Side-chain substitutions in a minibinder against a PepSY domain-containing protein

The target is a PepSY domain-containing protein from Bacillales.

Target sequence: MYDNYYNNQTPLYRQRLTMQQAQEIALQRVPGQVLHVDMDMEHGVLVYEFFILTNQNRIYEVEINAKTGKILKVEEEDLD

Starting binder sequence: SLVRRLLSLSDDDLIRELRRYIADYDRYYRGDPGAAREVLHTMKRLIVHLKVGGNFSVADRVAALYAAFQAANP

Co-folded model of the target and the binder:
Amino acid sequence: MYDNYYNNQTPLYRQRLTMQQAQEIALQRVPGQVLHVDMDMEHGVLVYEFFILTNQNRIYEVEINAKTGKILKVEEEDLD
Amino acid sequence: SLVRRLLSLSDDDLIRELRRYIADYDRYYRGDPGAAREVLHTMKRLIVHLKVGGNFSVADRVAALYAAFQAANP
Repeated sequence: MYDNYYNNQTPLYRQRLTMQQAQEIALQRVPGQVLHVDMDMEHGVLVYEFFILTNQNRIYEVEINAKTGKILKVEEEDLD
Repeated sequence: SLVRRLLSLSDDDLIRELRRYIADYDRYYRGDPGAAREVLHTMKRLIVHLKVGGNFSVADRVAALYAAFQAANP
């Protein structure tokens, strides 16, 4: 376990999350079915945007920093 | 709201009105990054609600307009 940490280094200057990695983070926070995914620039920050339909038929937008994986926004999407 | 109004239209009317909305941006707001972001966000919301409603064909048509707009407004 500890040995794999040091043997699998990725150059930090290229490191950003794949869409699959970001999707896992988004779904852990908001379980459901991903309806749409996009990558945008928000206030100078590259983000993954996910729209997720929950089992309660509510739609959430989740924005994740593409470099750090930090969740920047969780907001319900409705027609208003 | 614009999204609710567009979703109340027939498939072809929705696309026609969305094209007009994009044309209004091109005529009155071209080069305004805030306006461009709002147009893109409107289209994302449309795609999501169209998918929830089962209208995948119109969602694909909106997605094509989204891609074209994004390419024209980098």

All structures and outcomes here come from computational prediction, not from laboratory measurement.

For L7N in the binder, the verdict is that predicted binding holds steady. Leu7, in the binder's first helix, rests against target Leu79, and asparagine does the same. This contact apparently does not require a hydrophobic side chain. The starting design remains the parent sequence, the best so far and the basis for the next mutant.

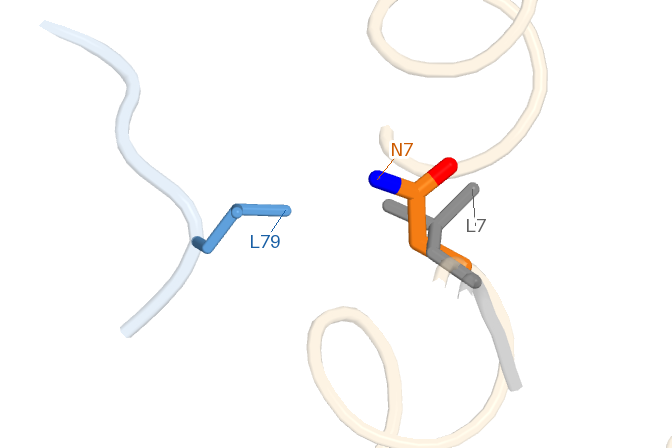
L7N beside target Leu79, with the old side chain in gray, the new one in orange and the target in blue. Throughout, dashed lines are the polar contacts of just the one model drawn; only those that persist from model to model count as bonds in the text.

R45P is expected to weaken binding greatly. Arg45, in the binder's third helix, forms a salt bridge with target Glu77 and a hydrogen bond to the backbone of target Asp78. Proline makes neither and only grazes Glu77. Lacking a backbone amide hydrogen, it may also disturb the helix. Arg45 stays.

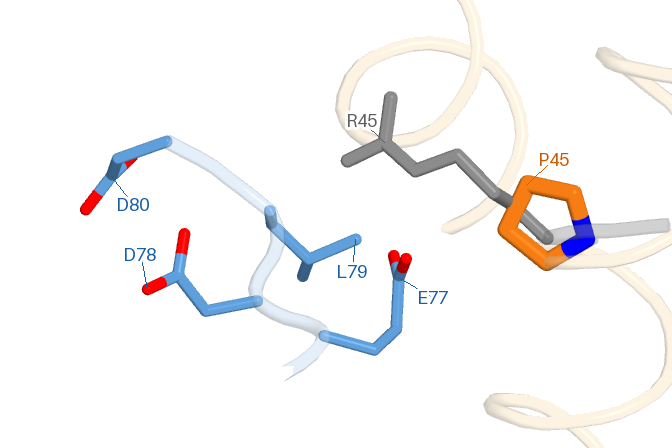
R45P with target Glu77, Asp78, Leu79 and Asp80.

The computed result for K51G is much weaker binding. Binder Lys51, also in the third helix, hydrogen-bonds to the backbone of target Leu35, whereas glycine makes no lasting contact. Other contacts shift, with binder Val52 leaving target Ile59 and binder Ser1 losing its bond to target Leu79. Both the missing side chain and glycine's flexibility could contribute, and the mutant is dropped.

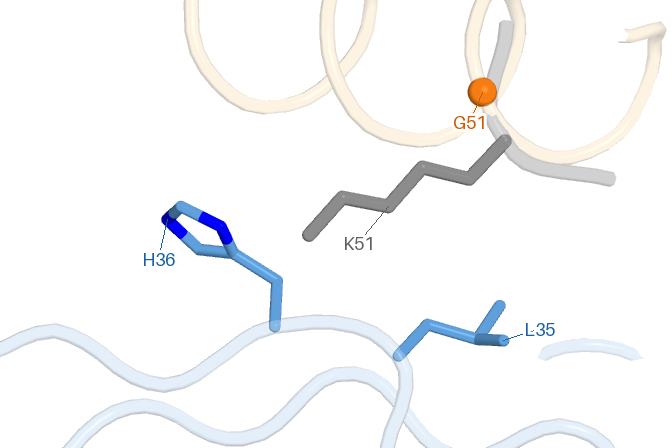
K51G with target Leu35 and His36.

The verdict on A36R is improved predicted binding. Binder Ala36 has no stable partner, but arginine reaches from the third helix to form a salt bridge with target Asp40, and binder Arg37 now lies against target Glu42. A long, positive side chain seems well suited to this acidic stretch of strand. A36R enters the parent sequence.

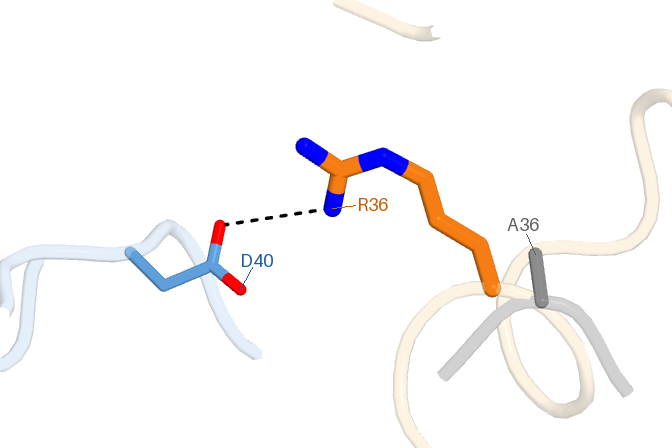
A36R with target Asp40.

H49R is predicted to weaken binding. In the binder's third helix, His49 hydrogen-bonds to target Glu77 and nestles against the loop from Glu77 to Leu79. Arginine touches target Ile59 and Leu79 and bonds to the Glu77 backbone, but no longer packs against Glu77 or Asp78. The compact ring probably fits this loop better, and it is retained.

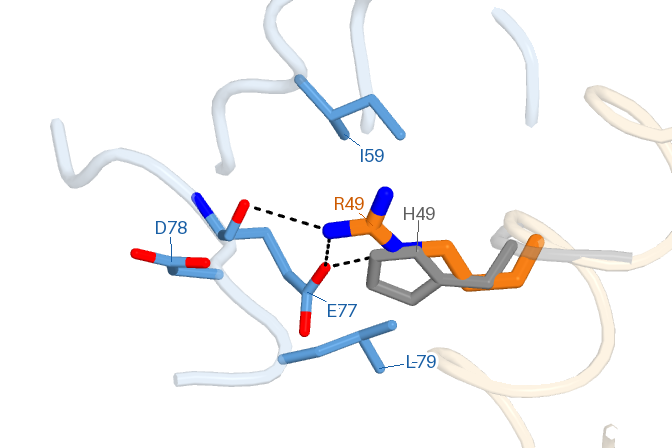
H49R with target Ile59, Glu77, Asp78 and Leu79.

For R45Y, the computation gives far weaker binding. Tyrosine lies against target Phe51 and Glu77, but forfeits the salt bridge to Glu77 and the bond to the Asp78 backbone. Binder His41 also loses its hydrogen bond to target Glu61. Aromatic packing appears a poor replacement for arginine's polar contacts, so the parent sequence stands.

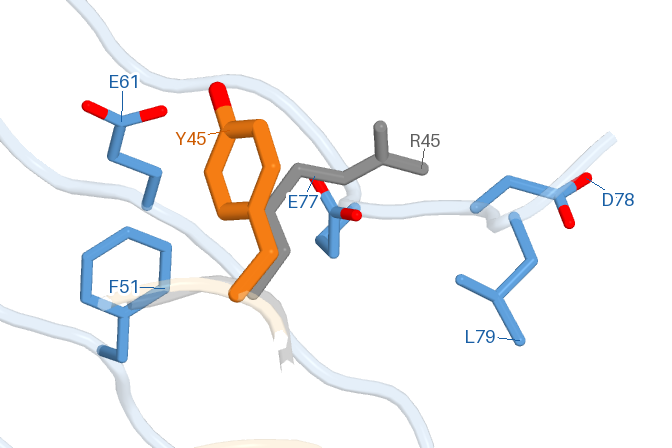
R45Y with target Phe51, Glu61, Glu77, Asp78 and Leu79.

With R4F, the verdict is that modelled binding worsens. Arg4, in the binder's first helix, leans on target Leu79 and pairs with target Asp80. Phenylalanine preserves the Leu79 contact but cannot form the salt bridge, which suggests that the charge matters here. The substitution is not kept.

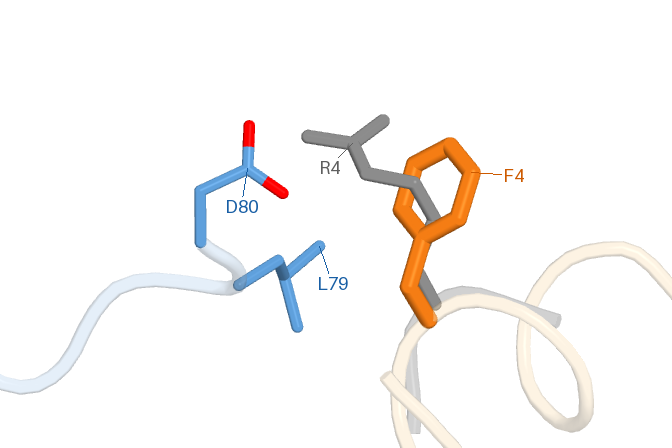
R4F with target Leu79 and Asp80.

The expectation for S1I+R45K is weaker binding. At the binder's amino terminus, Ser1 hydrogen-bonds to the backbone of target Leu79, a residue that isoleucine merely brushes. Binder Lys45 keeps the salt bridge to target Glu77 but lacks arginine's bond to the Asp78 backbone. Either lost bond could be responsible, and neither substitution is carried forward.

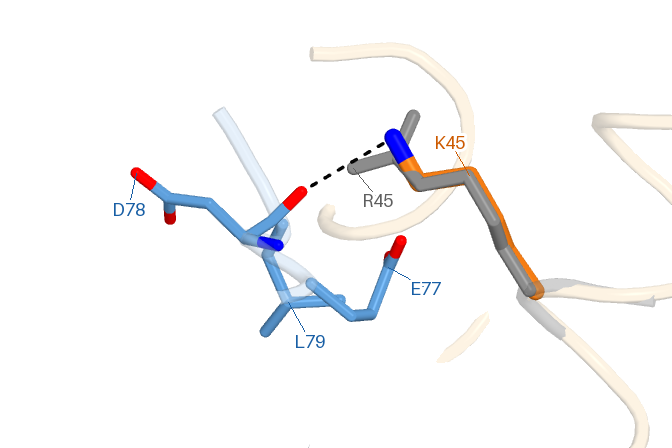
The R45K substitution with target Glu77, Asp78 and Leu79.

Computed binding for K51Y+Y66S is weaker. Tyrosine at binder position 51 loses the bond to target Leu35 and scarcely reaches that residue. In the binder's fourth helix, Tyr66 touches and hydrogen-bonds to target Asp38, while the shorter serine finds no steady partner. Both sites lose contact, so the cost cannot be assigned to either, and the pair is set aside.

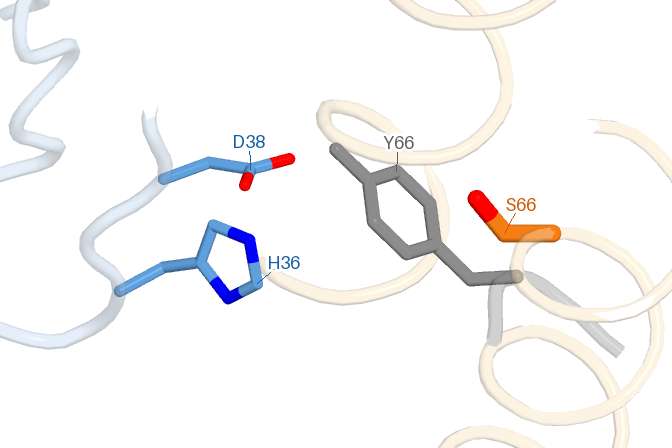
The Y66S substitution with target His36 and Asp38.

The verdict on H49Q+Q70K is poorer predicted binding. Binder Gln49 still touches target Leu79 but lets go of Glu77 and Asp78. In the fourth helix, binder Gln70 only skims target Asp38, whereas lysine forms a salt bridge with it and bonds to the backbone of target Met39. These gains seem not to offset the loss of histidine, and the parent sequence is unchanged.

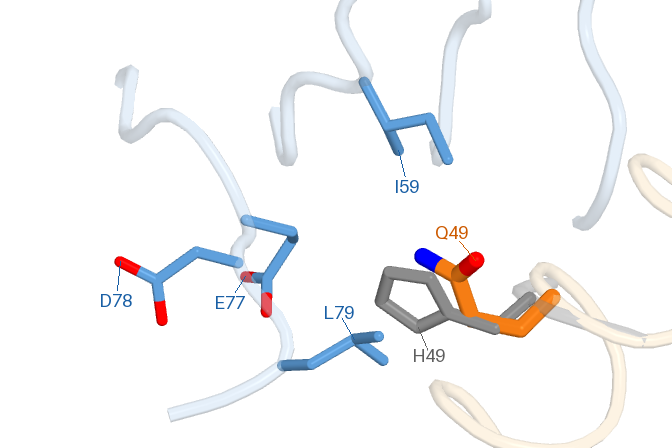
The H49Q substitution with target Ile59, Glu77, Asp78 and Leu79.

K44R+V48A is expected to strengthen binding. Both positions face the target's strands from the third helix. Binder Lys44 forms salt bridges with target Asp38 and Glu49; arginine pairs with Glu42 and Glu49 and still lies against target His36 and Phe51. Binder Val48 touches target Leu35, Phe51 and Ile59, but alanine keeps only Phe51. Nearby, binder Arg45 gains contact with target Phe51, and binder Ile47 with target His36. Arginine's broad charged group may suit the clustered carboxylates, and alanine may let the helix settle closer, but their effects cannot be separated. Both join the parent sequence.

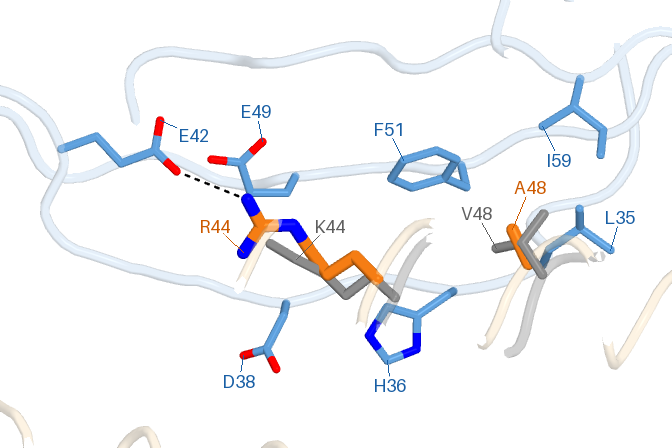
K44R+V48A with target Leu35, His36, Asp38, Glu42, Glu49, Phe51 and Ile59.

For H49Q alone, computed binding is much weaker. In this parent sequence, His49 touches target Ile59, Glu77 and Leu79 and hydrogen-bonds to Glu77. Glutamine retains only the Leu79 contact. Although it can form hydrogen bonds, it apparently cannot reproduce the ring's fit, which may also explain the H49Q+Q70K result. Binder His49 stays.

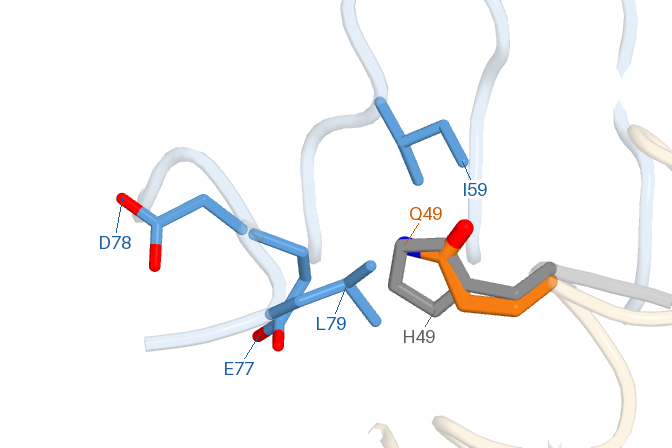
H49Q with target Ile59, Glu77, Asp78 and Leu79.

For Y66L, the verdict is that predicted binding improves. Binder Tyr66 now rests on target Asp38 without a hydrogen bond, and leucine does likewise, so the local contact does not explain the gain. Elsewhere, binder Arg44 acquires salt bridges to target Asp38 and Asp40, and binder Ala48 reaches target Ile59, although binder Gln70 loses a bond to target Asp40. The smaller leucine may help indirectly by letting its neighbors rearrange. Y66L is carried forward.

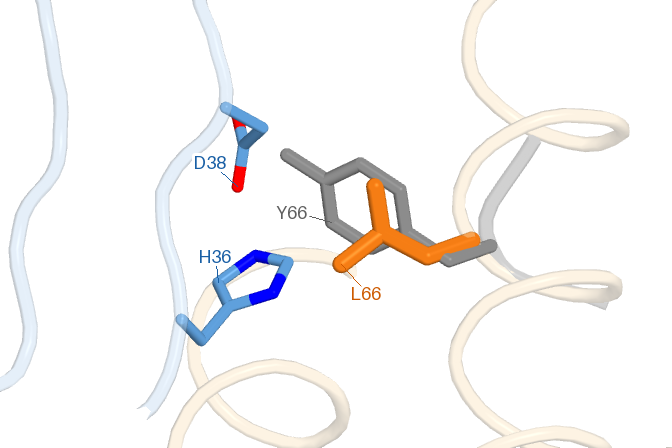
Y66L with target His36 and Asp38.

L40V is predicted to leave binding about the same. Leucine and valine at this third-helix position both make only glancing contact with target Asp40. Some contacts elsewhere lapse, including that of binder Arg44 with target His36, at little apparent cost. The position seems peripheral, and the parent sequence keeps Leu40.

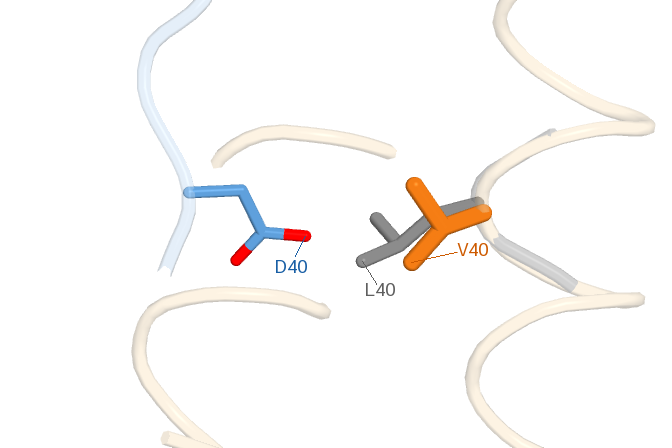
L40V with target Asp40.

The computation for R44E+A48G gives far weaker binding. Binder Arg44 pairs with target Asp38 and Asp40, and binder Ala48 sits against target Phe51 and Ile59, but the mutant cannot be placed reliably on the target, so its contacts are unknown. Glutamate would plausibly be repelled by this acidic surface, while glycine could remove packing and loosen the helix. Neither is adopted.

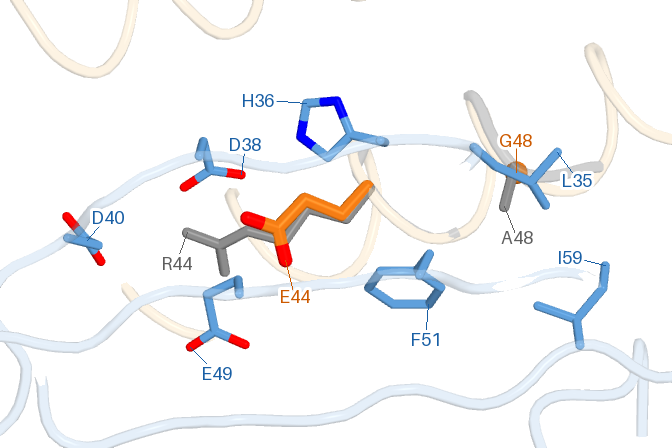
R44E+A48G laid onto the parent sequence's pose, with target Leu35, His36, Asp38, Asp40, Glu49, Phe51 and Ile59.

The verdict on K51T is essentially unchanged predicted binding. Threonine lacks lysine's hydrogen bond to the backbone of target Leu35 but still packs against that residue, while binder Ala48 trades target Ile59 for Leu35. Set beside K51G, this suggests that a side chain touching Leu35 matters more than the bond or the charge. Binder Lys51 is retained.

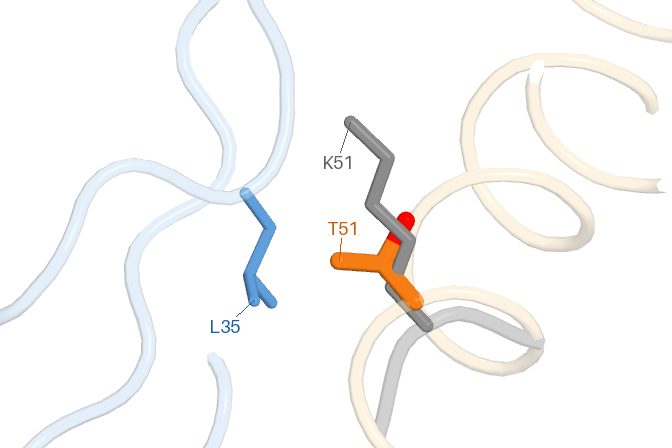
K51T with target Leu35.

The best design of the series carries A36R+K44R+V48A+Y66L and is predicted to bind far better than the starting design, with a confidently modelled interface.

Final binder sequence: SLVRRLLSLSDDDLIRELRRYIADYDRYYRGDPGARREVLHTMRRLIAHLKVGGNFSVADRVAALLAAFQAANP

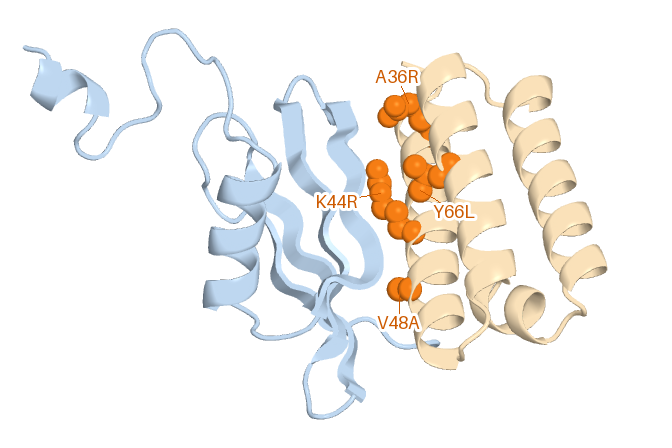
The final complex, with the target in pale blue, the binder in pale orange and side chains that differ from the start as orange spheres.

Against this target, the predictions favor a binder whose third helix presents positive side chains to the acidic strands and loop. They prefer arginine at binder position 36 for target Asp40, and at 45 for target Glu77 and the Asp78 backbone. Binder Arg44, facing target Asp38 and Asp40, is favored together with a small Ala48 over target Phe51 and Ile59. Histidine at binder position 49 best fits the target loop from Glu77 to Leu79. Around this core, the predictions favor binder Arg4 beside target Asp80, leucine at binder position 66, and lysine or threonine at 51 against target Leu35. They disfavor aromatic replacements for binder Arg4 or Arg45, arginine or glutamine at 49, proline at 45, glycine at 51, and glutamate at 44 combined with glycine at 48.